Mutational analysis of a nanobody designed against an SCP2 domain-containing protein

Target, an SCP2 domain-containing protein from Pseudomonadota (possibly a single domain of it): MAIDLKKFIEFVREDFEFKRETRYLNGILKCDFPTRSVALHFEDGTLLKVEEAEYDDDKCTIVIRGTGSQWEALLQHKPLPFYQCLQSSNIKHGLYLSSNNETFAYLPALNRMTTLMRNARSEGAAA

Starting binder, a nanobody (VHH) of 123 residues: QVQLQESGGGLVQAGGSLRLSCAASGQTFSDYDMGWFRQAPGKEREFVALIGEVSGKTYYADSVQGRFTISRDNAETTVYLQMNSLKPEDTAVYYCAATNYLPYDKAKYYDYWGQGTQVTVSS

Predicted complex (target, then binder):
């Protein structure tokens, strides 16, 4: 499973809903895949950078972590049962979400982000 | 070590056209989004246009939308700003700039700058 990071960056730059839903977020939003991590850096609701980098969990405001199969089930074009959102992926399938007030407060932004990631997958990535 | 050099500025009548060029040193061009800013006397640098590195998506300040076109030539490592329907209020020093930050509408987000080229639009 592969996300075209440059395409994802362009989508988050342009996405009005994501910008609105993150308008007070500060710190690092980390998405952990099995072989890499993607870090989104926010300062006063402004998304400054998106990079492939590893940060310790305690340095991140929000952490999402999953196995390859969990990410695949969440990000395929038509998500598998109970993978339609991060909440059900966590509750029904055990996808890791950091358990803090920030993660809960920003769930709409996080779910929009997964939609943008889904749209930024390589052509033919559904295989 | 990034160097940007603007050219193509000059004096032009209102309603006229002018094309600015920005030559970039080698590797910087392929790694960065490229933009143009301008600065009129006594004012802060203001965003004019940005062109994205990957998709070539373009962004413009409201004041130039529909009149200016930004483009890039990756083979020649050059960015262009085509300015049509020029107005006296377009008079400014125009700067080419490069960024790898997502926000693009403020000068603080740009790490590399050219020295600027003067554009003067007479009425």
């Amino acid at each position: 499973m592969a996300i075209d990071l440059k395409k994802f960056i362009e989508f988050v730059r342009e996405d009005f809903e994501f910008k609105r839903e993150t308008r007070y977020l500060n710190g690092i939003l980390k998405c952990d895949f099995p072989t890499r991590s993607v870090a989104l850096h926010f300062e006063d609701g402004t998304l400054l950078k998106v990079e492939e980098a590893e940060y310790d969990d305690d340095k991140c405001t929000i952490v999402i972590r999953g196995t390859g199969s969990q990410w695949e089930a969440l990000l395929q074009h038509k998500p598998l049962p109970f993978y339609q959102c991060l909440q059900s992926s966590n509750i029904k399938h055990g996808l890791y979400l950091s358990s803090n007030n920030e993660t809960f407060a920003y769930l709409p932004a996080l779910n929009r982000m997964t939609t943008l990631m889904r749209n930024a997958r390589s052509e033919g990535a559904a295989a | 070590q990034v160097q940007l050099q603007e050219s193509g500025g000059g004096l032009v009548q209102a309603g006229g056209s002018l094309r600015l060029s920005c030559a970039a040193s080698g590797q910087t061009f392929s790694d960065y989004d490229m933009g143009w800013f301008r600065q009129a006397p006594g004012k802060e640098r203001e965003f004019v246009a940005l062109i994205g590195e990957v998709s070539g998506k373009t962004y413009y300040a409201d004041s130039v939308q529909g009149r200016f076109t930004i483009s890039r030539d990756n083979a020649e490592t050059t960015v262009y700003l085509q300015m049509n329907s020029l107005k006296p209020e377009d008079t400014a020093v125009y700067y080419c700039a490069a960024t790898n930050y997502l926000p693009y509408d403020k000068a603080k987000y740009y790490d590399y700058w050219g020295q600027g080229t003067q554009v003067t639009v007479s009425s």

The site has two parts. A target helix presents K6, I9, E10, R13 and E14, most of them charged, and a strand contributes T46, L47, L48, K49 and V50. In the starting design, the binder's CDR2 lies along the helix, D33 of CDR1 forms a salt bridge with target R13, and CDR3 spans helix and strand. Residues are numbered sequentially along each chain, not by an antibody scheme.

All structures and binding changes described here are computed predictions, not experimental observations. Each step mutates the parent sequence, meaning the best design up to that point, and is compared with it.

1. Introducing S55T and Y59S into CDR2 decreases the predicted affinity for the target. In the parent sequence, S55 hydrogen-bonds to target E10, while Y59 rests against target R13 and E14 and hydrogen-bonds to E14. The variant cannot be placed reliably, so its contacts are unknown. Serine lacks the reach and flat surface of tyrosine, and threonine adds a branch beside the hydroxyl; either could be responsible.

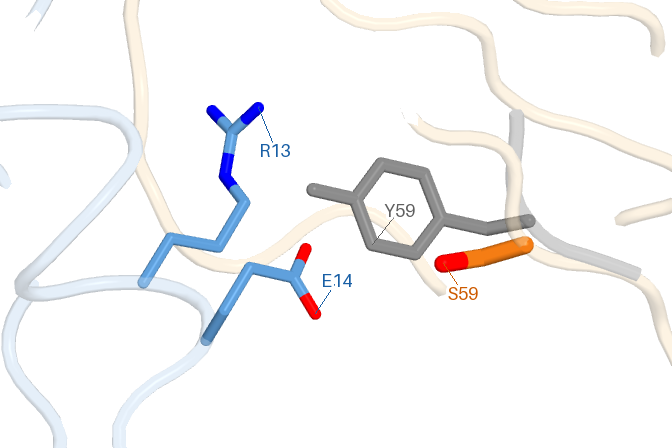
Y59S beside target R13 and E14, with the old side chain in gray, the new one in orange and target residues in blue. In every panel, a dashed line is a polar contact in that particular model; some don't hold up in repeat predictions, and the text doesn't count them.

2. Given D33I, V54G and K57G, the variant is expected to fall short of the parent sequence in binding. Isoleucine cannot reproduce the salt bridge from D33 to target R13, and the glycines delete CDR2 side chains that lay against target K6 and E14. No dependable binding geometry emerges. Lost charge pairing, lost surface and a more flexible loop are all plausible causes.

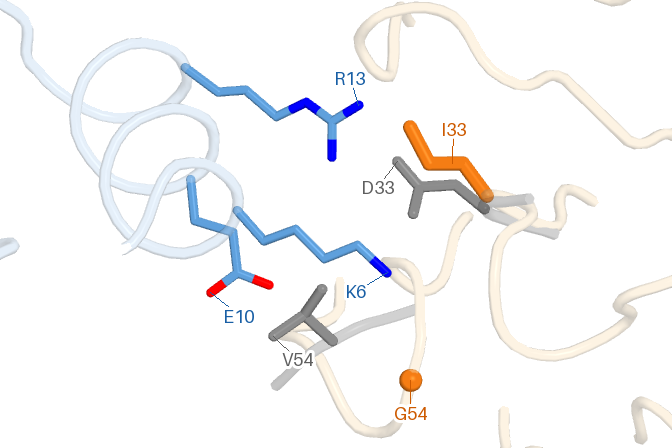
V54G and D33I near target K6, E10 and R13, with the variant superimposed on the earlier design's pose.

3. Carrying Y59R, the nanobody is predicted to be a weaker binder than the parent sequence. Its position on the target becomes uncertain. Arginine could in principle pair with target E14, but it removes the aromatic ring and brings a positive charge close to target R13. The result suggests that the ring suits this surface better than a flexible, charged chain.

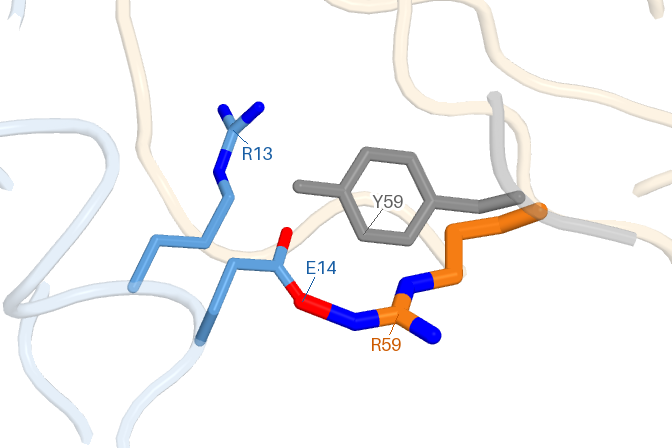
Y59R beside target R13 and E14.

4. The calculations indicate that D33I, N100W and P103M together disfavor complex formation. The acidic partner of target R13 is again removed. In CDR3, bulky tryptophan replaces an asparagine that only grazed target K49, and flexible methionine replaces a rigid proline seated against target T46 and L48. The modelled complex is too uncertain to interpret, and the starting design remains the parent sequence.

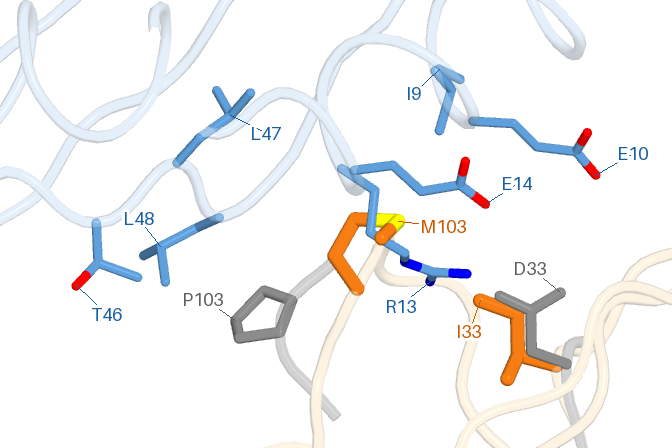
P103M and D33I overlaid on the earlier design's pose, among target residues that include R13, T46 and L48.

5. Following L102V, the binder is predicted to hold the target far more tightly. L102 of CDR3 sits between helix and strand, touching target I9, R13, L47, L48, K49 and V50. Valine no longer leans on R13 or V50 but keeps the rest, along with the backbone hydrogen bond to R13 and the main-chain pairing with L48. Binder Y59 also loses its packing against target E14. Lost contacts do not in themselves explain so large a gain; the shorter, β-branched side chain may fit with less strain and favor the extended backbone that pairs with the strand. L102V is carried forward.

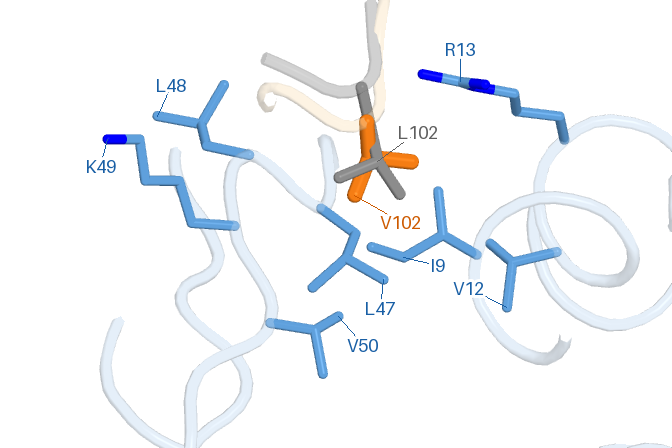
L102V among target I9, V12, R13 and L47 to V50.

6. Introducing D33Q lowers the computed affinity. The salt bridge from this CDR1 position to target R13 becomes a hydrogen bond from a neutral amide. Glutamine also removes a like-charge encounter between D33 and target E10, but that relief apparently does not repay the loss of the ion pair. D33 is retained.

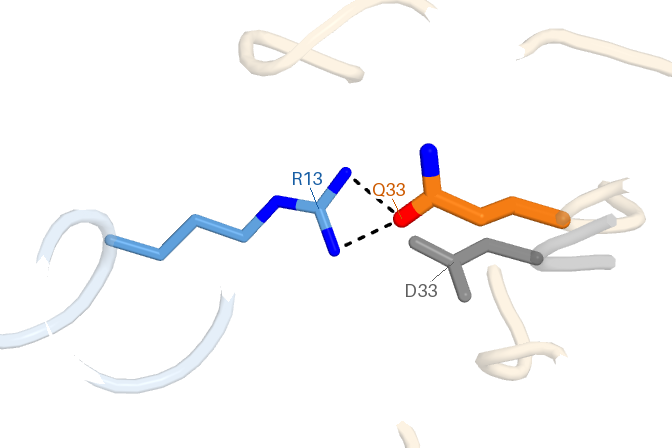
D33Q beside target R13.

7. Given L50Q, the variant is expected to bind less well than the parent sequence. Both side chains make only marginal contact with target R13 from this CDR2 position, and the changes appear elsewhere. Binder Y59 and Y104 lose their packing against R13, as does K57 against target E14, while binder Y109 gains contact with target L48. The leucine may help to position its neighbors, and it is kept.

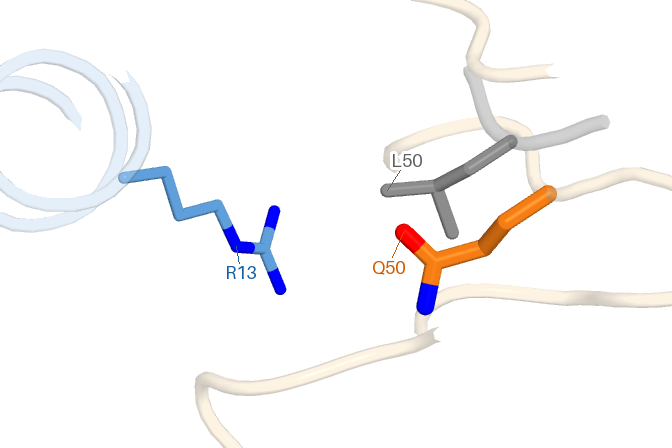
L50Q near target R13.

8. Carrying V54T, Y101F and P103R, the nanobody is modelled as a much weaker binder. In the parent sequence, V54 touches target K6 and P103 touches target L48, while Y101 lies over L48 and K49 and makes a backbone hydrogen bond to R13. The variant has no well-defined placement. Replacing proline with arginine beside a hydrophobic residue is the most drastic change chemically, but its effect cannot be separated from the others.

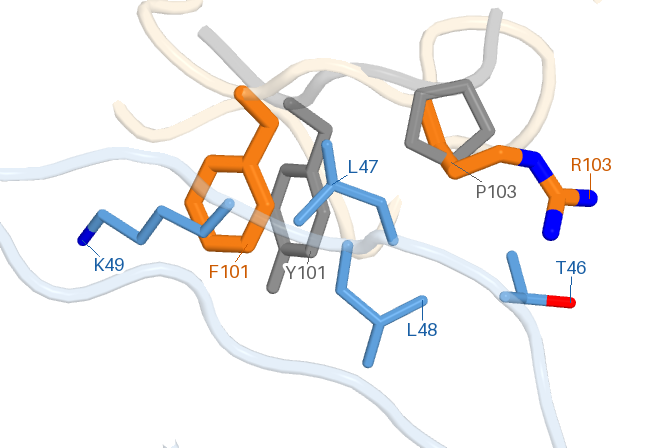
Y101F and P103R beside target T46, L47, L48 and K49.

9. The calculations indicate that F29L and M34I together favor complex formation. Neither CDR1 position makes lasting contact with the target before or after mutation. Elsewhere, binder N100 gains a hydrogen bond to target K49 and Y59 regains its packing against target E14, while K57 loses a salt bridge to E14. The benefit is presumably indirect, perhaps through repacking beneath the loops. Both mutations enter the parent sequence.

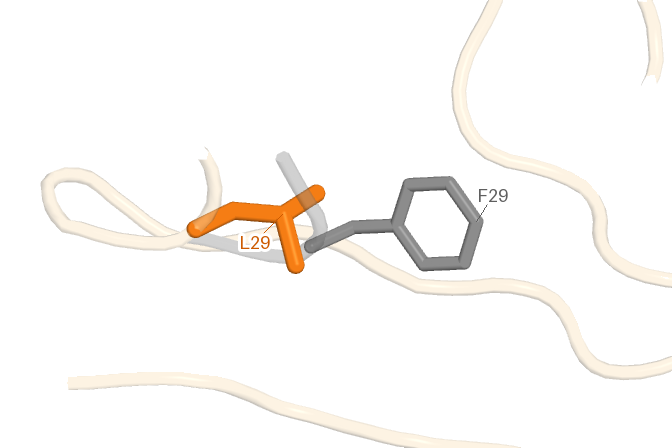
F29L, with no target residue close enough to be drawn.

10. Following V54K, Y104Q and Y109F, the binder is predicted to hold the target far less tightly. In the parent sequence, V54 contacts target K6 and makes a backbone hydrogen bond to E10; in CDR3, Y104 lies against target R13 and Y109 against L48. The new contacts cannot be assigned with confidence. Repulsion between the introduced lysine and K6 is one possible cause, though either tyrosine replacement could contribute.

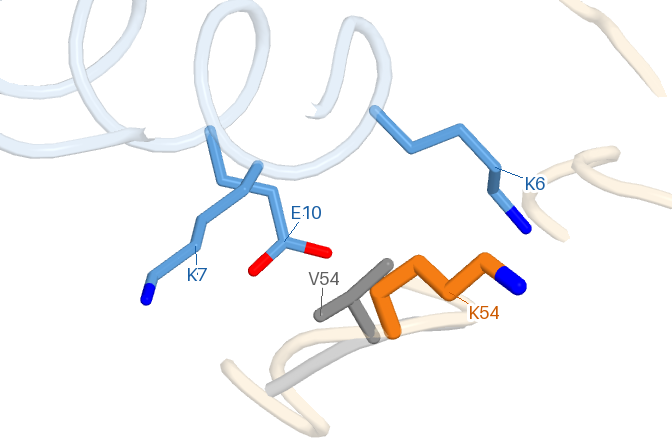
V54K near target K6, K7 and E10, with the variant superimposed on the earlier design's pose.

11. Introducing Y104I leaves the predicted affinity essentially unchanged. Isoleucine rests against target R13 as tyrosine did, which suggests that nonpolar bulk is sufficient here without a ring or hydroxyl. With no clear gain, the parent sequence keeps Y104.

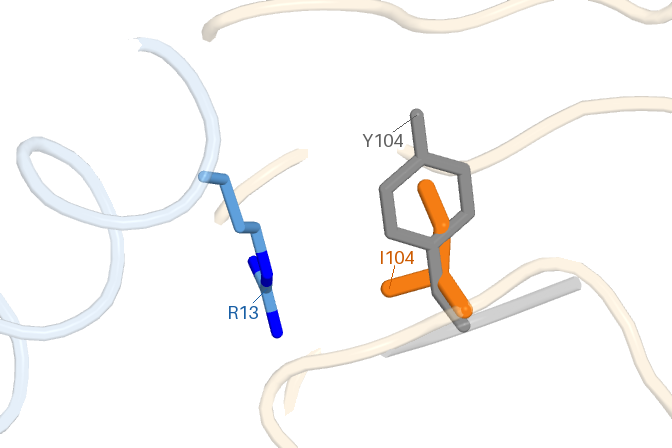
Y104I beside target R13.

12. Given E53W, V54G and S55H, the variant is expected to surpass the parent sequence in binding. E53, which began with a salt bridge to target K6, by now only brushes K6 and E10, whereas tryptophan lies against K6. H55 gives up the serine's hydrogen bonds to E10, but hydrogen-bonds to D4 in a target loop and contacts D4, K6, K7 and E10. G54 makes no persistent contact. Binder K57 gains packing against E10 and recovers its salt bridge to E14, Y59 loses its hold on E14, and D33 is no longer close to the like charge of E10. The rings may suit the long aliphatic stems of the target's lysines, with glycine giving the loop room to adjust. No mutation is tested alone, and all three are carried forward.

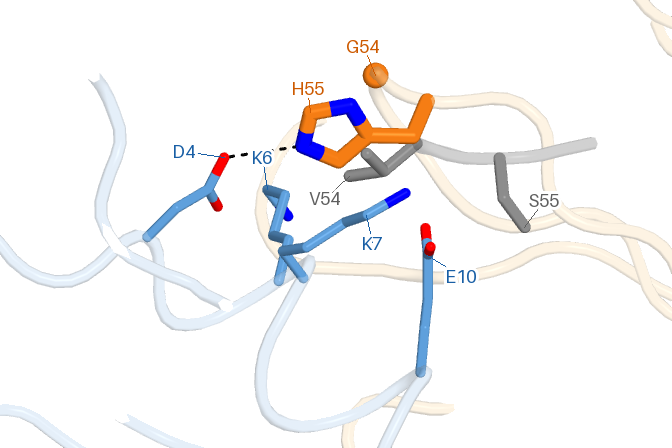
S55H and V54G near target D4, K6, K7 and E10.

13. Carrying Y101F and V102L, the nanobody is predicted to be a far weaker binder. F101 keeps the tyrosine's contacts, and L102 again reaches target R13 and V50. Binder N100 loses its hydrogen bond to target K49, while Y109 gains contact with L48. Step 5 points to leucine as the likely cause, although an effect of the missing hydroxyl at 101 is not excluded. A side chain that touches more of the target does not necessarily fit better.

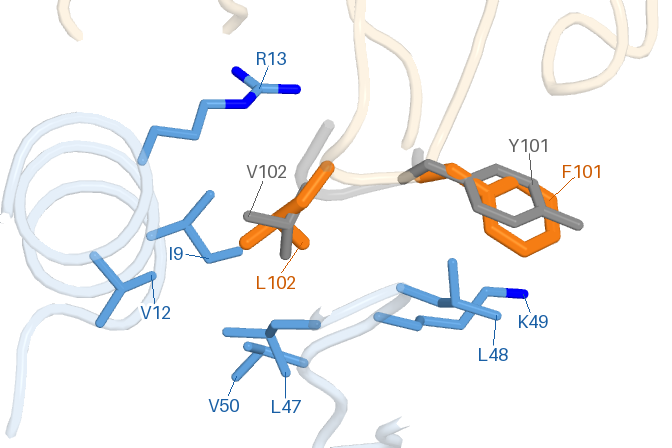
V102L and Y101F among target I9, V12, R13 and L47 to V50.

14. The calculations indicate that N100S disfavors complex formation. Asparagine hydrogen-bonds to target K49, whereas serine scarcely reaches it, and binder H55 also loses its packing against target E10. Serine is probably too short to maintain the bond, and N100 stays.

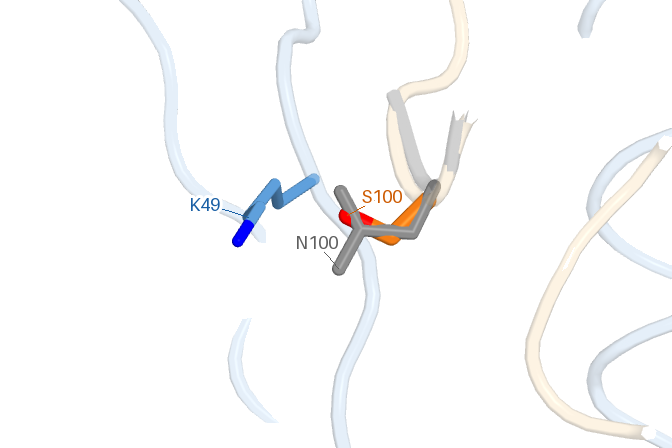
N100S beside target K49.

15. Following Y59E, the binder is expected to hold the target much less tightly. Y59 in the parent sequence lies against target R13, and the variant yields no trustworthy arrangement. Glutamate might pair with R13, but it also brings negative charge toward target E10 and E14. Taken with steps 1 and 3, this suggests that neither charge nor a small polar group substitutes for the ring.

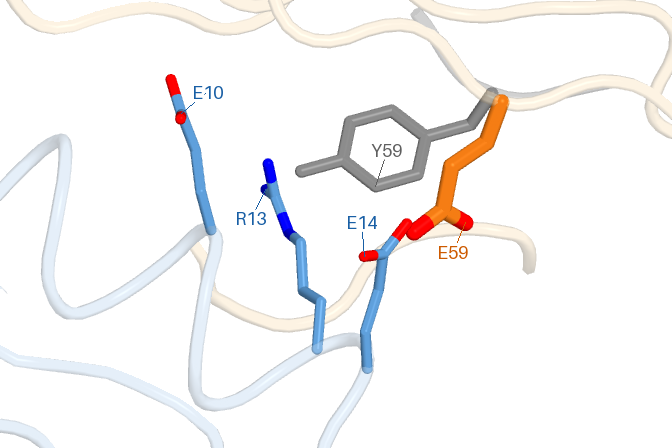
Y59E near target E10, R13 and E14, with the variant overlaid on the earlier design's pose.

The best design comes from step 12 and carries F29L, M34I, E53W, V54G, S55H and L102V. It is predicted to bind far better than the starting nanobody. Its interface is modelled with confidence and also includes a backbone hydrogen bond from binder S30 to target K6.

Final sequence: QVQLQESGGGLVQAGGSLRLSCAASGQTLSDYDIGWFRQAPGKEREFVALIGWGHGKTYYADSVQGRFTISRDNAETTVYLQMNSLKPEDTAVYYCAATNYVPYDKAKYYDYWGQGTQVTVSS

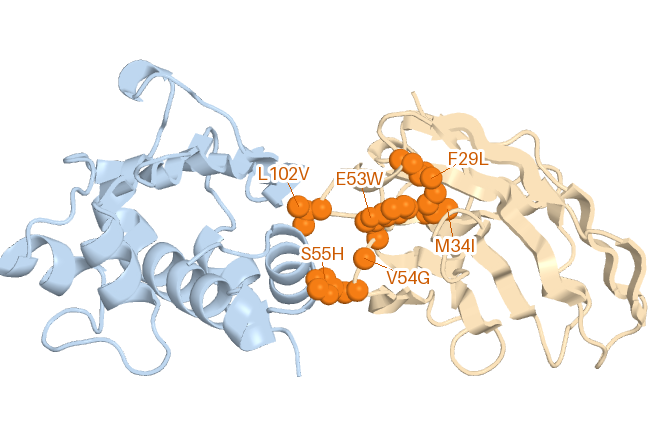
The final complex, with the target in pale blue, the binder in pale orange and side chains that differ from the start as orange spheres.

The predictions favor a binder organized around target R13 and the strand at L48. Between helix and strand, binder position 102 does best with compact valine, its backbone paired with L48 and flanked by Y101 and P103. Around R13, the favored residues are an aspartate at 33 for the salt bridge, a tyrosine at 59, and nonpolar bulk at 104, where tyrosine and isoleucine serve about equally. Asparagine at 100 supplies the reach to hydrogen-bond with target K49. Toward target D4, K6 and K7, the favored combination is W53, G54 and H55, with K57 nearby pairing with target E14. Binder L50 and the L29 and I34 pair appear to help indirectly.

The predictions argue against leucine at 102, removing the charge at 33, either charge at 59, a shorter side chain at 100 and glutamine at 50. Positive charge at 54 or 103 is also suspect, although each appears only alongside other mutations.